The target is the chemotaxis protein MotB from Methylomagnum ishizawai, possibly a single domain of it.

Target sequence: MRLPAVLLASLFLGACVMQQTYDREHQLNQQLESELQSEQVQIQQLKDRLRITIEDSILYPSGRADLSREGRALLDKLAPTLQQATDHRIEVEGYTDDVPVGHHLKGKYKTNWELSSARAAGVVEYLQRKGIDPSRMTAAGHGQYQPEGDNSTASGRAENRRIDIDLVPIYTQN

The binder is a nanobody of 114 residues, which starts as: QVQLQESGGGLVQAGGSLRLSCAASGSFSSDYEMGWYRQAPGKQREFVAISLGRLILYAGSVKGRFTISRDNAKNTVYLQMNSLEPEDTAVYYCNVDNDGVDYWGQGTQVTVSA

Here is the predicted structure of the unmutated complex.
């Protein structure tokens, strides 16, 4: 059985584009790791993006949604690489544990949807003030419904209270 | 006003260790940042480490070799430098950020011979 030459060429071009995307993400990952090391920041190369995960405890003062001085200092170190990576979109995503908002942030946020959204928006607003093009950025809140840790334990809840900053490649459309 | 006094620089063989210290005096807010930067000849000043509250950050090039620590009662920051390499040769500057105002020490020379 013979495949048409157009089908074979399309398969080869697709594999080449995948390898170039992987190499670019790997280079960005290495750049971030060489520029910044911290126990409060995890950098993961995923199949389709580079993910920077930051625990809420460093970004926000206890029981607050505005950025701490520590959070701003950390974002200041990330900002040059985010600014230079103009071939990527920046998706800032907030998450919470399953504890209802009423115990920690009375009067400001009714749900973990609002809290996570406000926290993500605050990061995007700060990065914009640092000179990152706002047309590259998106903020999203996910509430409590995408846990990575066990909400029945203190350490699992801490793991769930996080901000993800995703660098997502801008692909050329065919 | 903040004044900074650095000490601990010097000449050391590759693989050796040095400990820098920097004492800050003057008027501070309760949550000021302290840190270390360095500048090699012909290069721009580069970040080494900072300490601000619970946040401790290092440049990737010093990971596992350098340790920043701080004594808030004495307003003093330290940089323990182990496994020194010739590439670590630079003038090391203490930095304080107090309410958005940066203060810099005069620098202390660290020279690492092969």
């Amino acid at each position: 059985m013979r495949l048409p030459a157009v089908l074979l060429a399309s398969l080869f071009l697709g594999a080449c584009v995948m390898q170039q995307t992987y190499d670019r993400e790997h280079q960005l990952n290495q750049q971030l790791e060489s520029e910044l090391q911290s126990e409060q920041v995890q950098i993961q190369q995923l199949k389709d993006r580079l993910r920077i995960t930051i625990e809420d405890s460093i970004l926000y003062p206890s029981g607050r949604a505005d950025l701490s001085r520590e959070g701003r200092a950390l974002l200041d170190k990330l900002a040059p690489t985010l600014q230079q990576a103009t071939d990527h979109r920046i998706e800032v995503e907030g998450y919470t544990d399953d504890v209802p908002v009423g115990h920690h942030l009375k009067g400001k946020y009714k749900t973990n949807w609002e809290l996570s959204s406000a926290r993500a928006a605050g990061v995007v607003e700060y990065l914009q003030r640092k000179g990152i093009d706002p047309s590259r950025m998106t903020a999203a809140g996910h509430g409590q419904y995408q846990p990575e840790g066990d909400n029945s334990t203190a350490s699992g809840r801490a793991e769930n209270r996080r901000i993800d900053i995703d660098l997502v490649p801008i692909y050329t459309q065919n | 006003q903040v004044q900074l006094q650095e000490s601990g620089g010097g000449l050391v063989q590759a693989g050796g260790s040095l400990r820098l210290s920097c004492a800050a005096s003057g008027s501070f807010s309760s949550d000021y940042e302290m840190g270390w930067y360095r500048q090699a000849p012909g290069k721009q000043r580069e970040f080494v480490a900072i300490s601000l509250g619970r946040l401790i950050l290092y440049a990737g090039s010093v990971k596992g070799r350098f340790t920043i620590s701080r004594d808030n009662a004495k307003n003093t920051v330290y940089l323990q430098m182990n496994s020194l390499e010739p590439e670590d040769t630079a003038v090391y500057y203490c930095n304080v950020d107090n309410d958005g105002v940066d203060y810099w020490g005069q620098g202390t020379q660290v020279t690492v011979s092969a």

The site on MotB includes Glu33 to Glu35, Ser57, Ile58, Arg69, Glu70, Ala73, Leu74 and Lys77 in helices, and Leu36 to Ser38 and Gln40 in loops. Numbering is sequential along each chain, with no antibody scheme.

All structures and binding changes here are computed, and none is measured. Each trial mutates the best binder so far, the parent, and is compared with it.

## Trial 1: R54D

How does R54D rate as a modification to the binder?

Result: Harmful, the model predicts. In CDR2, Arg54 hydrogen-bonds to the backbone of target Ser57. With aspartate, the binder cannot be placed reliably, perhaps because a short, acidic side chain cannot donate that bond.

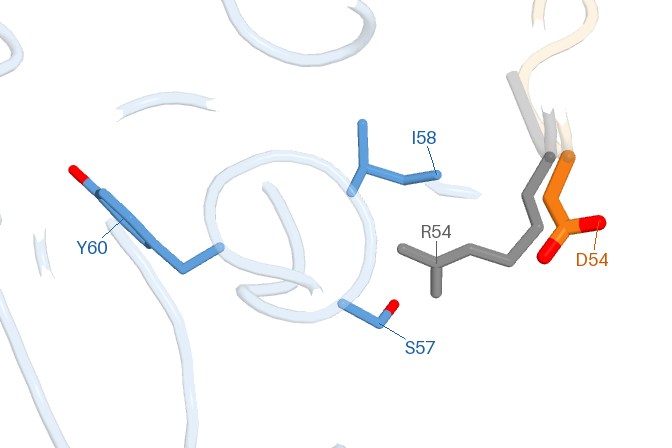
R54D, with the old side chain gray, the new one orange, and target Ser57, Ile58 and Tyr60 blue. In every panel, a dashed line is a polar contact in that particular model; some don't hold up in repeat predictions, and the text doesn't count them.

## Trial 2: R54Y

Does R54Y strengthen the binder's hold on the target?

Result: No, predicted binding weakens. Again no dependable complex emerges. Tyrosine can donate a hydrogen bond, but its rigid ring may not reach the backbone of target Ser57 as flexible arginine does.

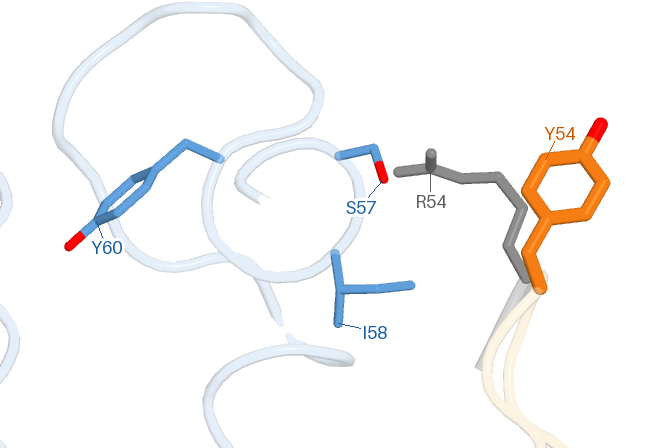
R54Y beside target Ser57, Ile58 and Tyr60.

## Trial 3: I50L+R54K

How does I50L+R54K affect recognition of the target?

Result: Predicted recognition improves, and this becomes the parent. In CDR2, Ile50 grazes target Ala73 and Lys77, while Leu50 grazes only Lys77. Binder Lys54, long and positive like arginine, keeps the bond to target Ser57. In CDR3, Asp97 loses its backbone hydrogen bond to target Arg69. These contacts do not explain the gain, and neither mutation can be credited alone.

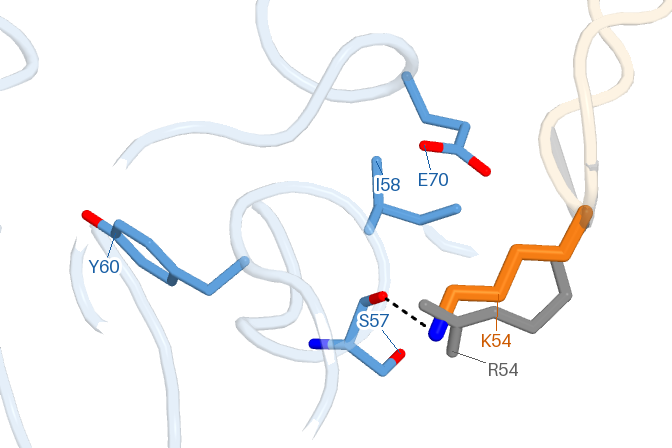
R54K beside target Ser57, Ile58, Tyr60 and Glu70.

## Trial 4: L57I

Is the L57I variant a weaker or stronger partner?

Result: Stronger, by prediction, so it is carried forward. In CDR2, Leu57 rests against target Leu36, Leu74 and Lys77, and Ile57 keeps both leucine contacts. Binder Lys54 gains packing against target Ile58, while binder Asp31 stops packing against target Arg69. Isoleucine branches nearer the backbone, which may fit this hydrophobic patch better.

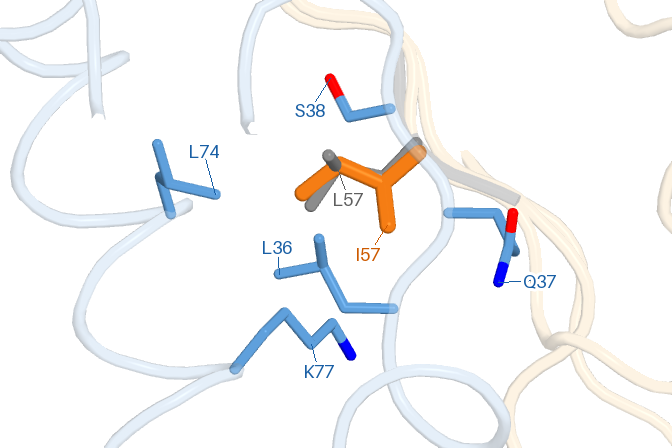
L57I beside target Leu36, Leu74 and Lys77.

## Trial 5: K54R+I57L

How does K54R+I57L rate as a modification?

Result: Harmful in the model. Binder Arg54 keeps the bond to the backbone of target Ser57, but leans on that serine instead of Ile58. Binder Leu57 trades target Leu36 for Lys77. Undoing trial 4 plausibly contributes, although the two mutations are not separated here.

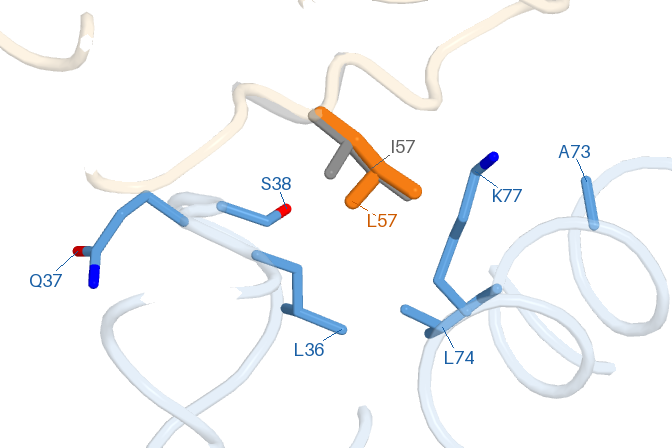
I57L beside target Leu36, Ala73, Leu74 and Lys77.

## Trial 6: L52Y+L55Q

Does L52Y+L55Q tighten the binder's hold?

Result: No, predicted binding is far weaker. In the parent's CDR2, Leu52 lies against target Arg69 and Glu70, and Leu55 against target Ile58, Glu70 and Leu74. The variant has no trustworthy placement. Extra bulk at 52, a polar amide at 55, or both could be responsible.

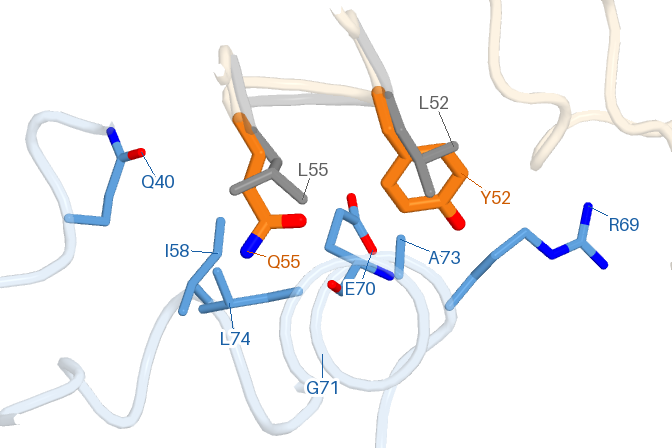
L52Y+L55Q laid onto the parent's pose, near target Ile58, Arg69, Glu70 and Leu74.

## Trial 7: S29N

What does S29N do to recognition?

Result: Predicted recognition is essentially the same, and the parent stays. In CDR1, Ser29 has no lasting contact, and Asn29 only brushes target Arg69, suggesting a peripheral position. Framework Tyr37 loses its hydrogen bond to target Lys77 without evident net cost.

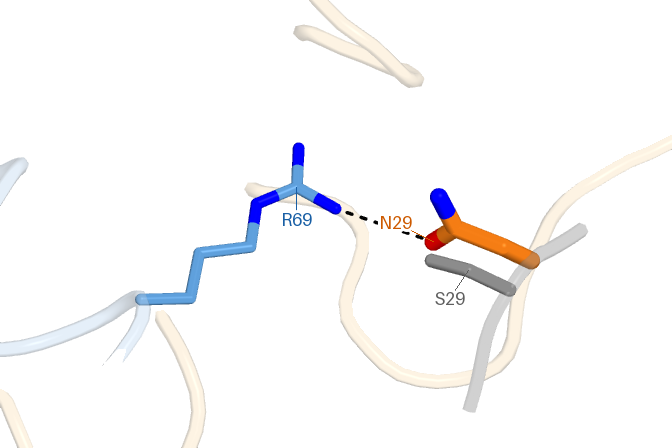
S29N beside target Arg69.

## Trial 8: I56V

Does I56V make a weaker or stronger partner?

Result: Neither, as modelled, so Ile56 stays. Both residues at this CDR2 position hydrogen-bond to target Ser38 through their backbone, which probably explains why removing a side-chain carbon matters little.

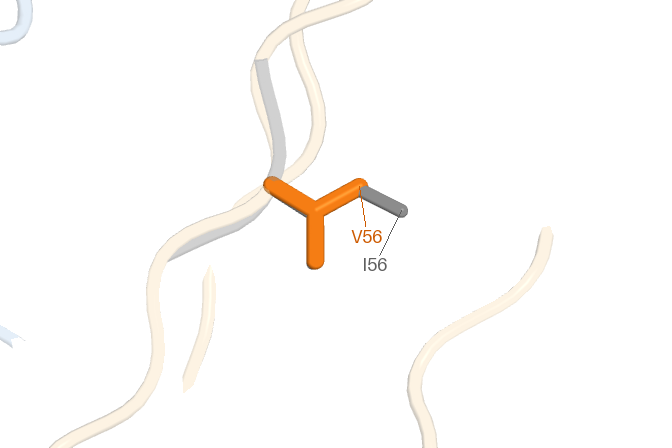
I56V, with no target residue near enough to draw.

## Trial 9: E33K

How should E33K be rated for binding?

Result: Very harmful, the model predicts. In CDR1, Glu33 only skims target Ala73, yet lysine leaves the binder without a convincing placement. A positive charge here may be repelled by nearby target Arg69 and Arg72.

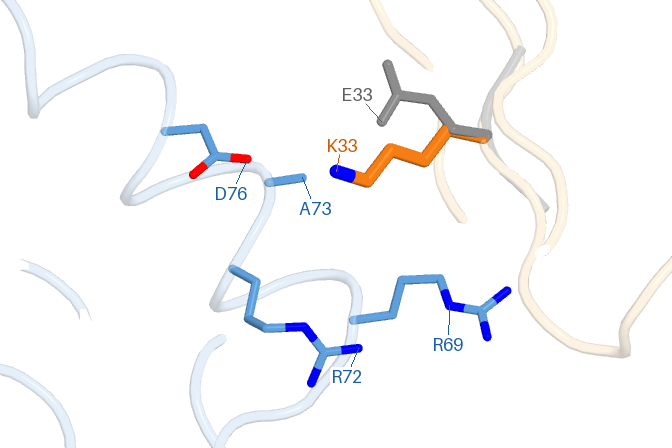
E33K laid onto the parent's pose, near target Arg69, Arg72, Ala73 and Asp76.

## Trial 10: I56N+I57P

Does I56N+I57P strengthen binding?

Result: No, binding is expected to fall sharply. In the parent, Ile56 bonds through its backbone to target Ser38, and Ile57 covers target Leu36 and Leu74. The variant's arrangement is uncertain. Proline restricts the backbone and lacks an amide hydrogen, so it may distort this stretch, though asparagine could contribute too.

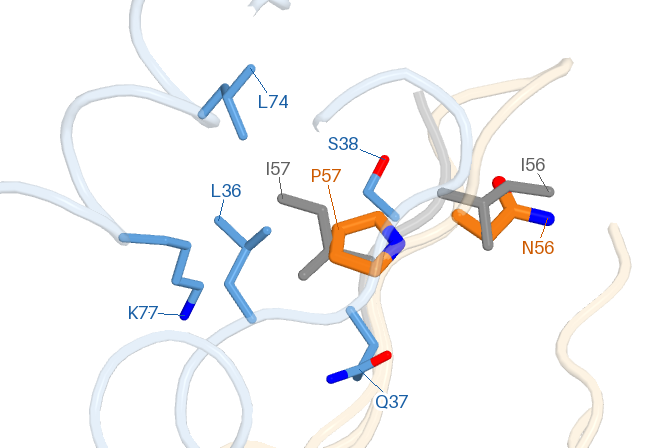
I56N+I57P laid onto the parent's pose, near target Leu36, Gln37, Ser38 and Leu74.

## Trial 11: A59I

What effect does A59I have on recognition?

Result: Computed recognition improves, giving a new parent. At the end of CDR2, Ala59 and Ile59 both lightly touch target Ser34 and Glu35. Framework Lys63 gains a hydrogen bond to target Gln37, while binder Lys54 loses its packing against target Ile58. The larger side chain may help indirectly, by settling the neighbouring segment.

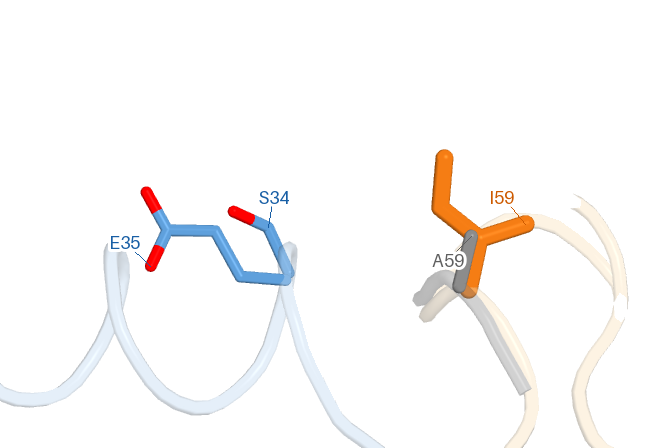
A59I beside target Ser34 and Glu35.

## Trial 12: L55N

Is the L55N variant a weaker or stronger partner?

Result: Much weaker, by prediction. Binder Leu55 nestles against target Glu70, Ala73 and Leu74, and with asparagine no credible complex is found. A shorter, polar side chain probably covers this largely nonpolar spot poorly and is costly to bury.

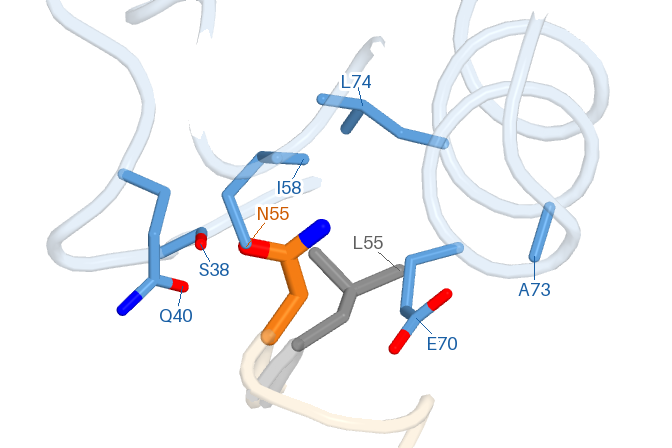
L55N laid onto the parent's pose, near target Ile58, Glu70, Ala73 and Leu74.

## Trial 13: E33L+K54R

How does E33L+K54R rate as a modification?

Result: Beneficial in the model, and both mutations are kept. Binder Leu33, like the glutamate before it, just grazes target Arg69 and Ala73. In this parent, Lys54 only brushes target Gln40, Ile58 and Glu70. Arg54 makes a backbone hydrogen bond to target Gln40, hydrogen-bonds to Ser57 and packs against Ile58. Arginine's reach and multiple donors may help, but K54R is also part of the unfavourable pair in trial 5, and its share here is not isolated.

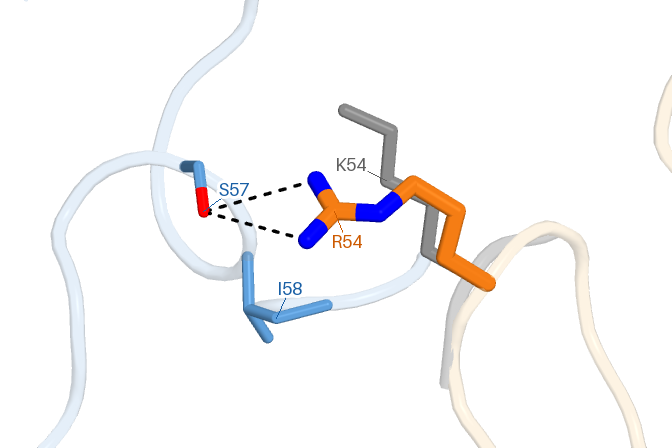
K54R beside target Ser57 and Ile58.

## Trial 14: I56T+I57L

Does I56T+I57L strengthen the binder's grip?

Result: No, modelled binding weakens. Binder Thr56 keeps the backbone bond to target Ser38, and Leu57 keeps the contacts with target Leu36, Leu74 and Lys77. However, binder Arg54 loses its bonds to target Gln40 and Ser57, and binder Leu55 its packing against target Ala73. Either mutation may shift the adjoining part of CDR2.

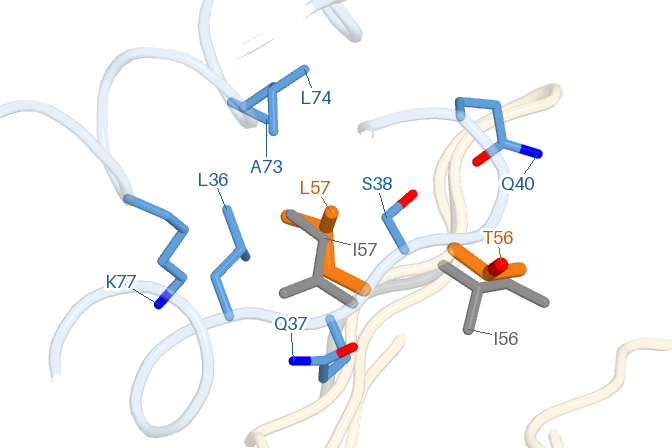
I56T+I57L beside target Leu36, Ser38, Gln40, Leu74 and Lys77.

## Trial 15: L33E+I57L

How does recognition respond to L33E+I57L?

Result: Predicted recognition suffers greatly. Binder Glu33 still skims target Arg69 but no longer Ala73, and binder Leu57 meets the same residues as Ile57. Such small changes do not explain the size of the loss. It fits a preference for Leu33 and Ile57 without separating them.

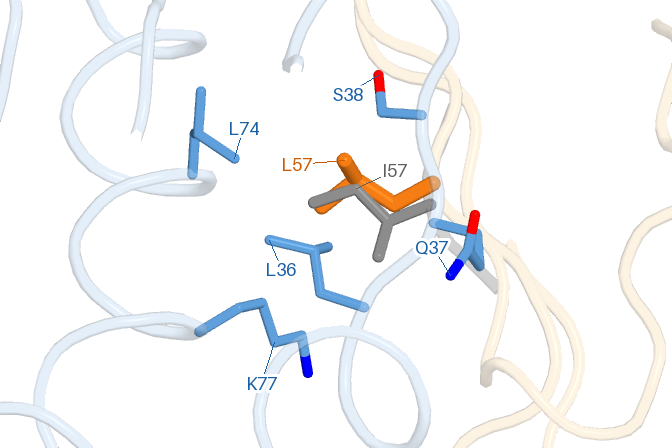
I57L beside target Leu36, Leu74 and Lys77.

## Trial 16: L55W

Is the L55W variant a weaker or stronger partner?

Result: Far weaker, the model predicts. Binder Leu55 fits among target Ile58, Glu70, Ala73 and Leu74, and with tryptophan the binder cannot be positioned with confidence. Tryptophan is hydrophobic but probably too large. Together with L55N, this suggests that both size and polarity matter.

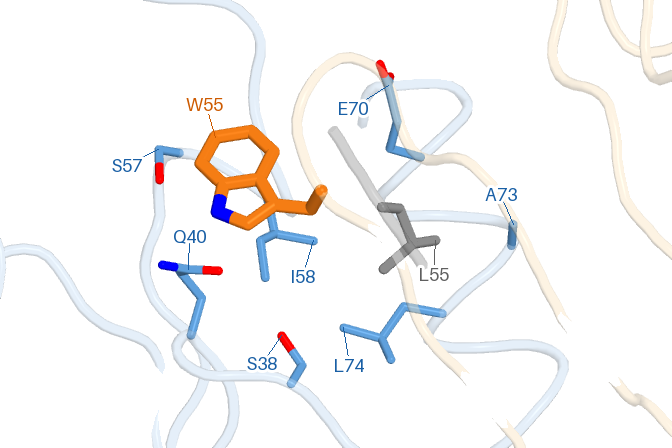
L55W beside target Ile58, Glu70, Ala73 and Leu74.

## The resulting design

The best design comes from trial 13: QVQLQESGGGLVQAGGSLRLSCAASGSFSSDYLMGWYRQAPGKQREFVALSLGRLIIYIGSVKGRFTISRDNAKNTVYLQMNSLEPEDTAVYYCNVDNDGVDYWGQGTQVTVSA

It carries E33L+I50L+L57I+A59I, with position 54 back to arginine. Its predicted binding is far better than the starting design's, and its modelled interface is moderately confident.

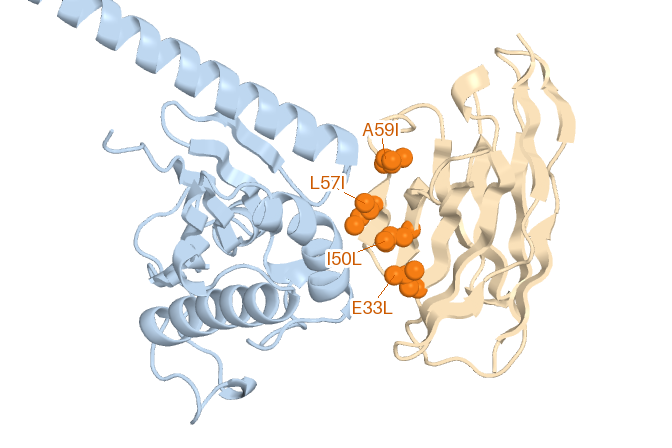
The final complex, with the target pale blue, the binder pale orange and side chains that differ from the start as orange spheres.

## What the target wants

The predictions favour an interface carried by CDR2. Binder Leu52 lies against target Arg69 and Glu70, and Leu55 supplies a medium-sized hydrophobic side chain near target Ile58 and Leu74. Binder position 54 suits a long, positive hydrogen-bond donor. Isoleucine is preferred to leucine at 57, facing target Leu36 and Leu74, and to alanine at 59.

Backbone hydrogen bonds join binder Ile56, Tyr58 and Gly60 to target Ser38, Gln37 and Ser34, respectively, and valine serves about equally at 56. Binder Asp31 and Asp97 engage target Arg69, the latter with a salt bridge, while framework Phe47 meets target Lys77. Leucines at binder positions 33 and 50 are compatible, though neither is tested alone.

In the binder, the predictions disfavour lysine at 33, aspartate or tyrosine at 54, asparagine or tryptophan at 55, and the pairs L52Y+L55Q, I56N+I57P and I56T+I57L.